User: The target is cytochrome c from Cytophagaceae: MKTISKFIMTVALGVAAFGFEAKAEDFPADIKPLMQKYTCFACHKVDARLVGPAYKDVAKKKYSVDKIVALIAKPQPSNWPGYPPMAPMTNVPKEDAVKLAKYIISLK
The starting nanobody is: QVQLQESGGGVVGPGGSLRLACAFSGRTSGLLWMAWFRQTPGEERDFVAAIEWSDGSTSYGDFVEGRFTITRDNAKNTVNLQMNFLKPEDTADYYCAAQFRLSPAQLYVYWGQGTQVTVSS

Expert: All structures and outcomes here are computed predictions, with no binding measurements behind them.

User: Numbering each chain sequentially, what does Q106W/Y108R in the binder's CDR3 do?

Expert: It is predicted to be very harmful. Binder Q106 originally hydrogen-bonds to the backbone of target K37 and rests against target T39, while Y108 only grazes target A42. The variant has no reliable placement on the target. Tryptophan may fit poorly where glutamine's slender amide sits, but either mutation could be responsible.

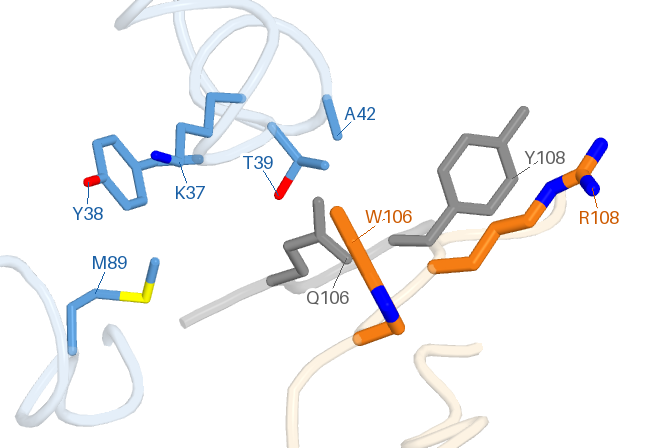
Q106W/Y108R, with old side chains in gray, new ones in orange, and target residues including K37, T39 and A42 in blue. These views use one predicted model apiece and draw its polar contacts as dashes; the description keeps to bonds found in a majority of the models.

User: What about L107K alone, in the same loop?

Expert: The predicted effect is strongly negative. Binder L107 lies against target A87 and M89, and its backbone hydrogen-bonds to target T39. No convincing complex forms with lysine, probably because a charge is costly to bury beside those nonpolar residues.

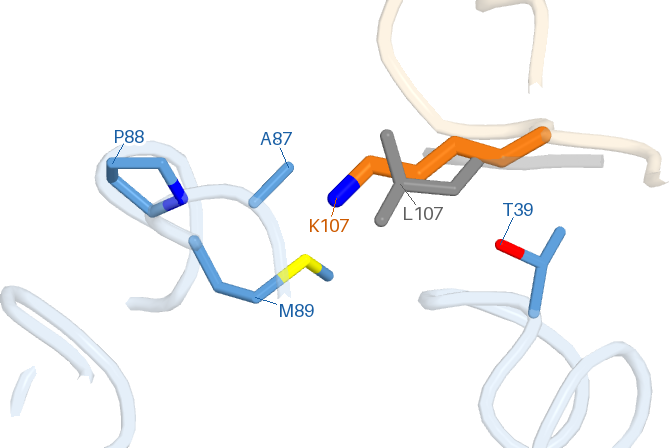
L107K beside target T39, A87 and M89.

User: How does W33F/R101I/A105F fare?

Expert: It is expected to be a much weaker binder. In the starting binder, W33 of CDR1 covers target V51 and P84. In CDR3, R101 hydrogen-bonds to the backbone of target P88, and A105 meets target Y38 and N91. Isoleucine's side chain cannot make that bond, and F105 may be crowded, but with no dependable pose the cause stays open.

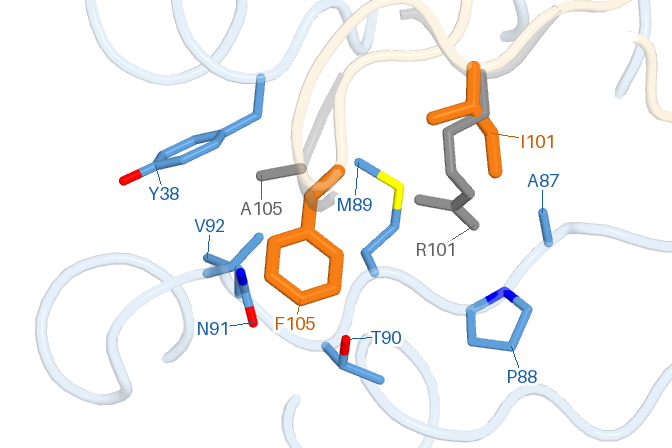
A105F and R101I near target Y38, P88 and N91.

User: And A50V/R101L/V109S?

Expert: This is predicted to be severely damaging. Binder A50 in CDR2 just brushes target P84, while V109 in CDR3 sits against target V51. The new contacts are uncertain, though leucine cannot supply arginine's bond to target P88, and serine offers V51 less nonpolar surface.

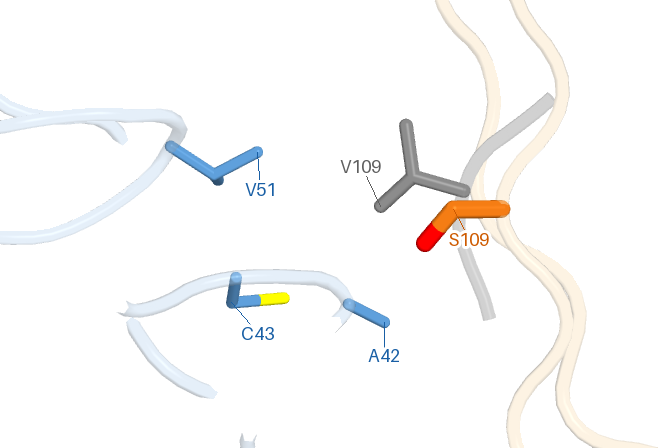
V109S with target A42, C43 and V51.

User: What happens with A50M/Q106W/V109L?

Expert: The predicted effect is very negative. All three binder side chains grow, at sites facing target P84, T39 and V51 respectively, and no clear binding mode remains. Crowding is plausible. Q106W appears in both this variant and the first, but never alone.

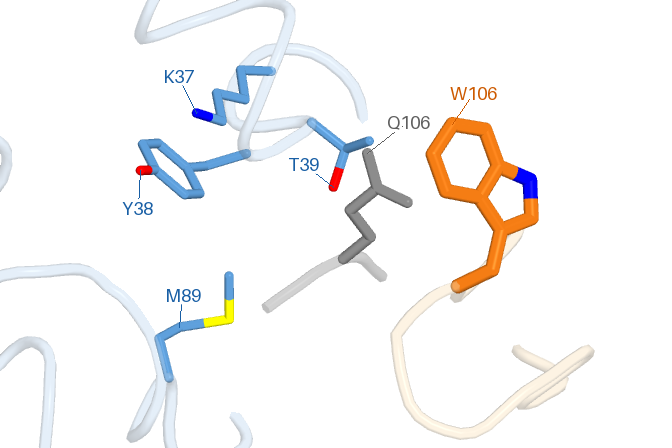
Q106W next to target K37, Y38 and T39.

User: What does W33S do by itself?

Expert: It is predicted to be harmful. Serine is too small to replace the ring that covers target V51 and P84, and the binder no longer docks reliably. That suggests this nonpolar patch benefits from a broad side chain.

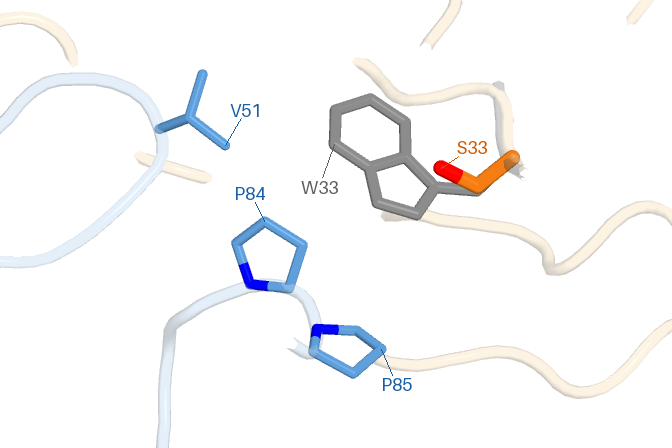
W33S facing target V51, P84 and P85.

User: How about P104L/Q106F in CDR3?

Expert: A far weaker binder is expected. Binder P104 originally touches target N91, and its ring may brace the loop. Leucine removes that restraint, while phenylalanine lacks the amide that bonds to target K37. Either loss could explain why the variant has no settled pose.

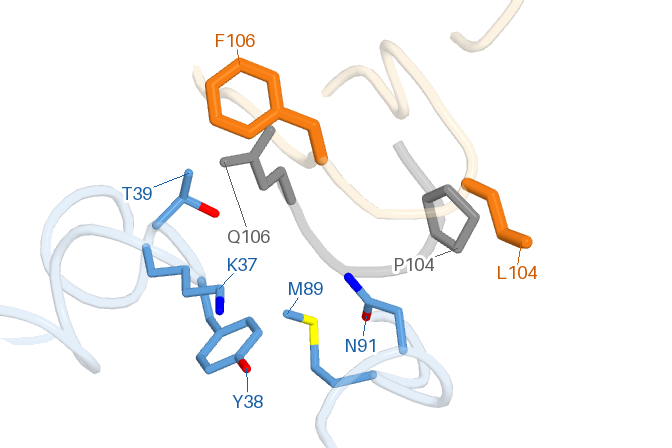
P104L/Q106F near target K37, T39 and N91.

User: And Y108K/V109A?

Expert: The pair is predicted to be highly damaging. Binder Y108 has little contact to lose, whereas alanine shortens the side chain resting on target V51. Lost packing is a reasonable guess, but the modelled complex is too uncertain to confirm it.

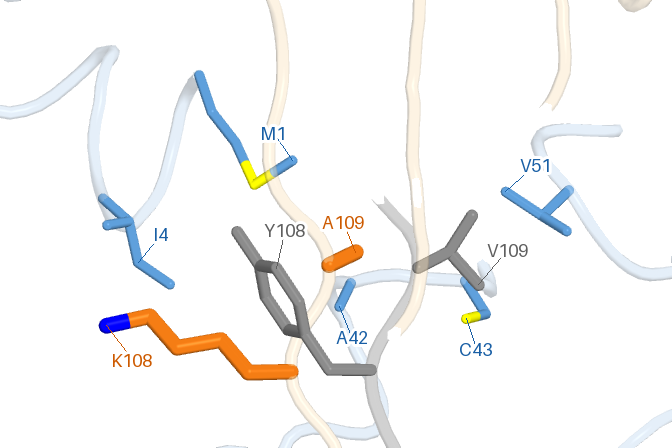
Y108K/V109A with target residues including A42, C43 and V51.

User: What does V109M do?

Expert: It is predicted to be helpful. Where valine reaches only target V51, methionine also lies against A42 and C43 in a target helix. Its flexible, unbranched chain seems to fill more of this nonpolar site. V109M is carried forward in the best design so far.

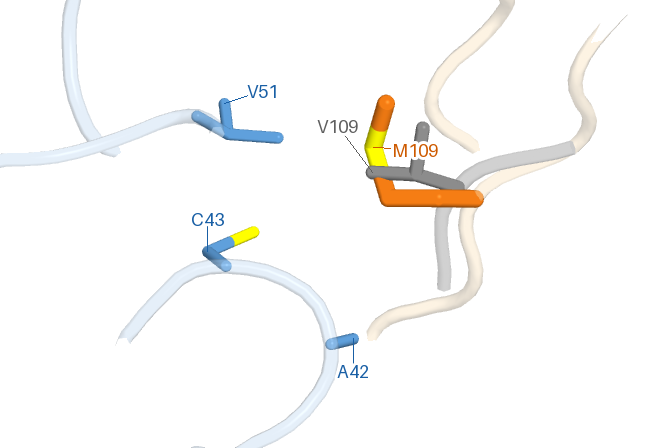
V109M beside target A42, C43 and V51.

User: On that background, what about P104L/L107F?

Expert: The predicted effect is sharply negative. In the best design so far, binder P104 touches target N91 and shares a backbone hydrogen bond with target T90. The variant cannot be placed with confidence. Losing proline may loosen the loop, or phenylalanine may be too bulky beside target A87 and M89.

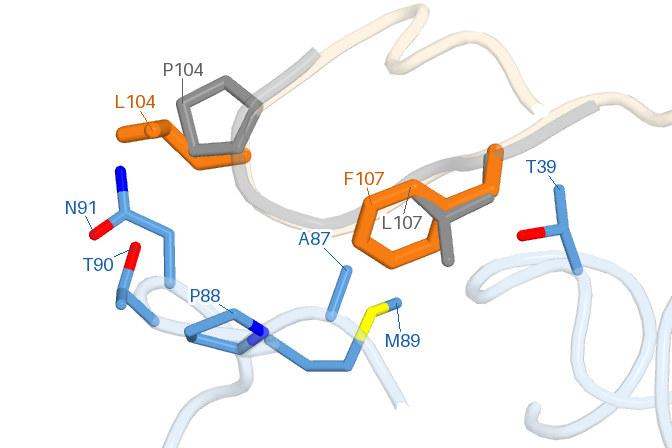
P104L/L107F near target A87, M89, T90 and N91.

User: How does L32I/A105S/L107V compare?

Expert: It is expected to be a much stronger binder and becomes the best design so far, with all three mutations kept. Binder residue 32 in CDR1 skims target A87 before and after. S105 retains contact with target Y38, drops that with N91 and gains a backbone-to-backbone bond with T90. V107 keeps the backbone bond to target T39 but no longer leans on A87 and M89. Perhaps the loop seats better, although the contacts alone do not explain so large a gain.

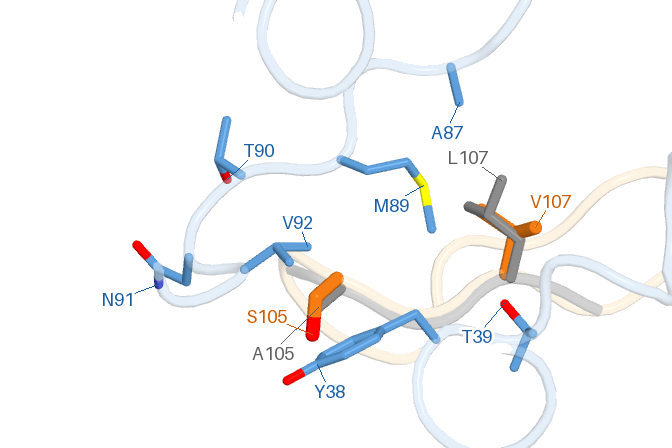
A105S and L107V among target Y38, T39, M89 and T90.

User: What follows from V107I/M109I?

Expert: This is predicted to be harmful. Binder I107 preserves the backbone bond to target T39, while I109 reaches target A42 and C43 but loses V51. Branched isoleucine may span that site less well than methionine, though the added bulk at 107 could matter too.

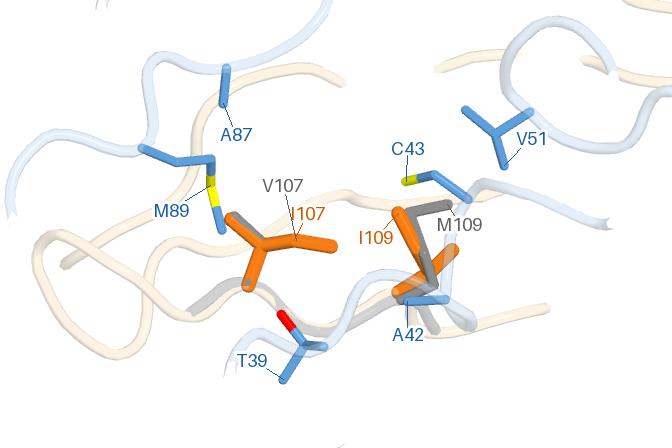
V107I/M109I with target T39, A42, C43 and V51.

User: And E52L/R101L/M109A?

Expert: It is predicted to be very damaging. Binder E52 in CDR2 has only a glancing contact with target P85. The other mutations remove the arginine bonded to target P88 and the methionine spanning target A42, C43 and V51. Those seem likelier causes, but there is no trustworthy pose to inspect.

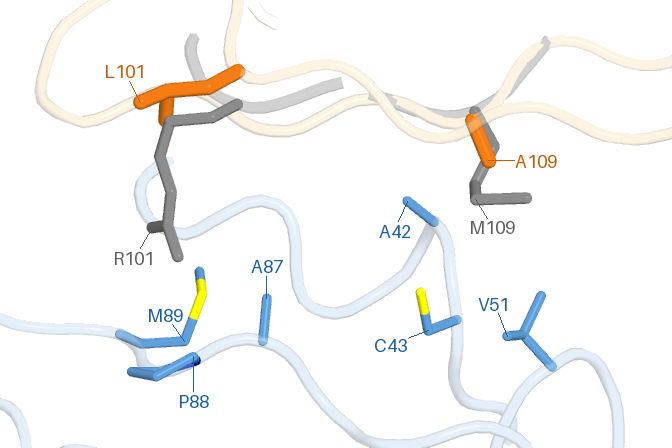
M109A and R101L near target A42, C43, V51 and P88.

User: What about S59G/P104L/S105T?

Expert: Expect a much weaker binder. Binder S59 in CDR2 lies at the edge of target P84 and P85, while P104 and S105 both bond through their backbones to target T90. The variant finds no definite position. Replacing proline and adding a branch next door may distort that stretch, and glycine could loosen CDR2.

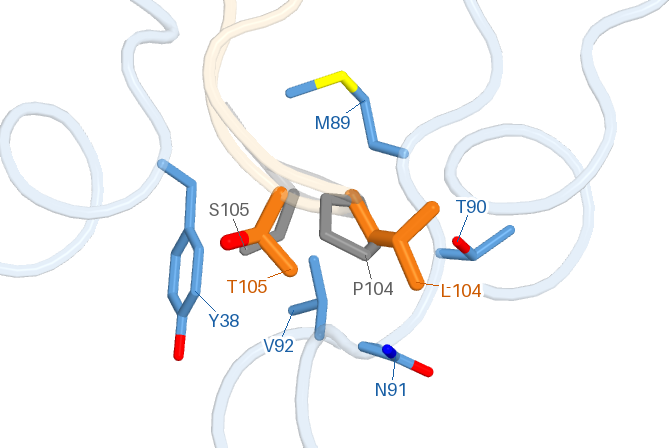
P104L and S105T beside target Y38, T90 and N91.

User: What does S105R do alone?

Expert: Its predicted effect is negative. Arginine keeps contact with target Y38, adds N91 and V92, and hydrogen-bonds to the N91 backbone. However, this position's backbone bond to target T90 disappears. A small residue that lets the backbones meet may be worth more than extra side-chain contacts.

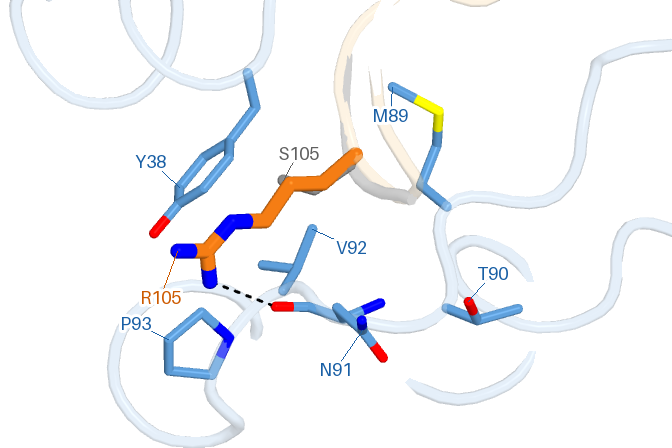
S105R with target Y38, T90, N91 and V92.

User: What if S105A/V107L restores those two starting residues?

Expert: The reversal is predicted to be harmful, even though binder L107 regains target A87 and M89 and keeps its bond to T39. A105 still touches target Y38 and bonds to T90, so that backbone bond does not require serine. The predictions favor S105 and V107 as a pair, for reasons the contacts leave unclear.

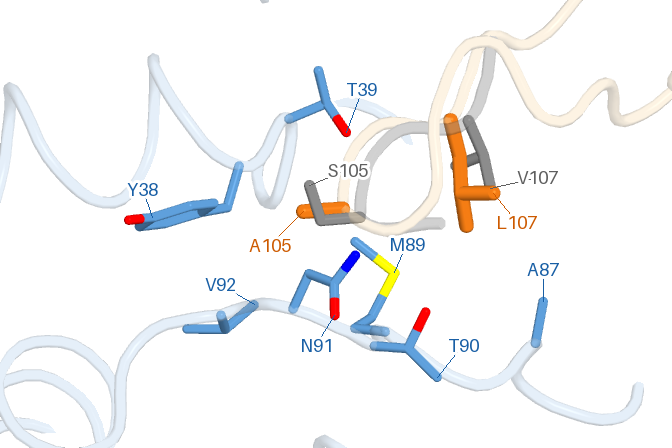
S105A/V107L near target Y38, T39, A87, M89 and T90.

User: How does W33F/S59T/R101Y turn out?

Expert: It is expected to be a weaker binder. Binder F33 keeps target P84 but loses tryptophan's contact with V51 and its hydrogen bond to the P85 backbone. T59 meets target P85, and Y101 touches target A87 while preserving the bond to P88. Elsewhere, binder I32 settles against target A87, and S105 gains target N91 but loses its bond to T90. The losses apparently outweigh the new packing, though no single mutation can be blamed.

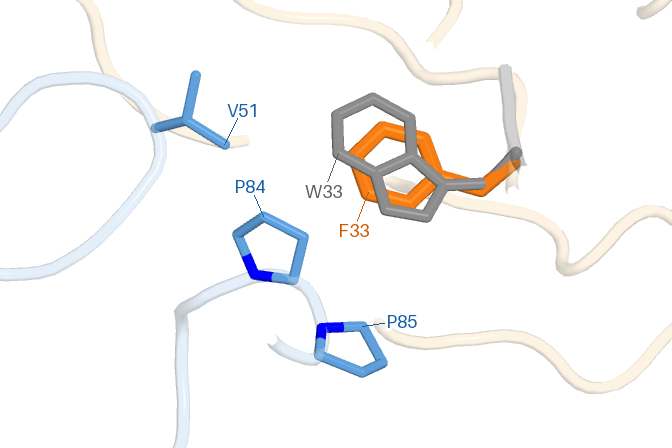
W33F facing target V51, P84 and P85.

User: And M109W?

Expert: It is predicted to be severely harmful. Methionine's fit against target A42, C43 and V51 gives way to an unresolved complex. The rigid double ring is probably too large, so being hydrophobic appears insufficient here.

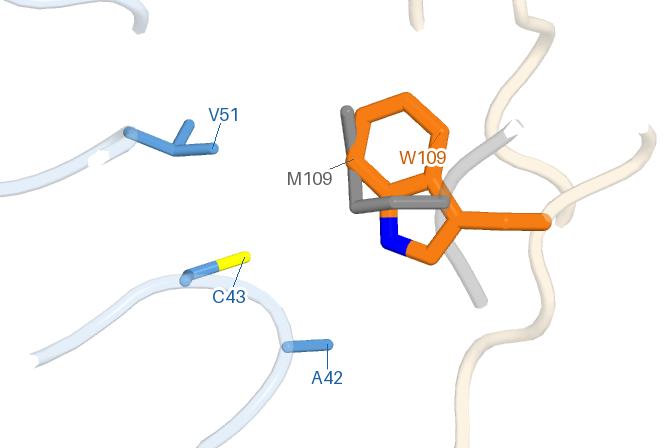
M109W beside target A42, C43 and V51.

User: What does S59R/Y108K do?

Expert: It is predicted to be advantageous, and both mutations are kept. Where serine hardly reached the target, binder R59 hydrogen-bonds to the backbones of target P77, W80 and Y83 and lies against P77 and P84. Arginine's long chain and hydrogen-bond donors suit such a cluster of carbonyls. Binder residue 108 makes no persistent contact before or after, so R59 offers a plausible explanation, although no variant isolates it.

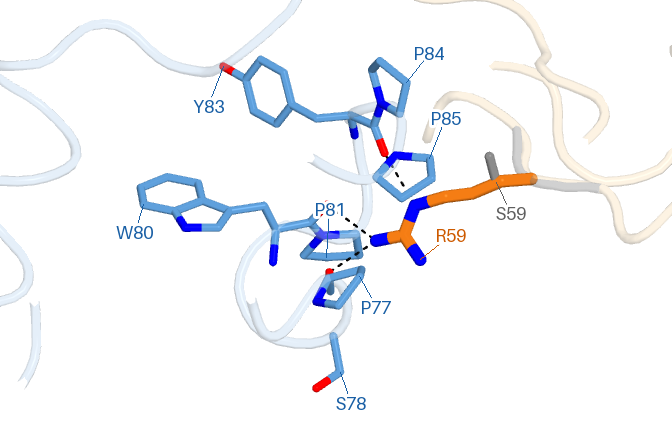
S59R among target P77, W80, Y83 and P84.

User: Which design comes out best overall?

Expert: The one carrying L32I/S59R/A105S/L107V/Y108K/V109M, which has a confidently modelled interface and is expected to be a much stronger binder than the start.

Its sequence is: QVQLQESGGGVVGPGGSLRLACAFSGRTSGLIWMAWFRQTPGEERDFVAAIEWSDGSTRYGDFVEGRFTITRDNAKNTVNLQMNFLKPEDTADYYCAAQFRLSPSQVKMYWGQGTQVTVSS

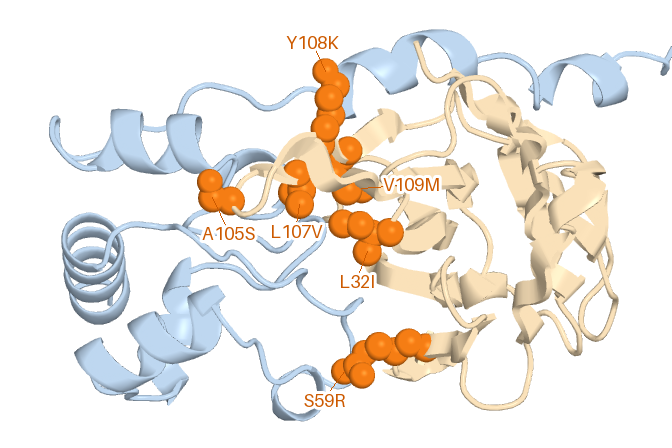
The whole final complex, with the target in pale blue, the binder in pale orange and the side chains that differ from the start as orange spheres.

User: What does this target want from a binder?

Expert: The predictions favor well-fitted nonpolar side chains alongside hydrogen bonds to the target's backbone. At binder 109, methionine spans target A42, C43 and V51, and does better than valine or tryptophan. At binder 33, tryptophan covers target V51 and P84 and bonds to P85. Binder R59, R101 and Q106 supply donors to the target backbone, at P77, W80 and Y83, at P88, and at K37 respectively, although their support comes from combined mutations.

In CDR3, the favored arrangement has proline at 104, a small serine at 105 and a compact valine at 107, with their backbones bonding to target T90 and T39. The binder's framework also takes part, though these positions are never varied: F37, F47 and W111 cover the area around target V51 and P84, and acidic E44 and D46 pair with target R49.

The predictions argue against lysine at binder 107, arginine at 105, tryptophan at 109 and serine at 33. More tentatively, they discourage aromatic residues at 106, aliphatic ones at 101, very short ones at 109 and leucine in place of P104.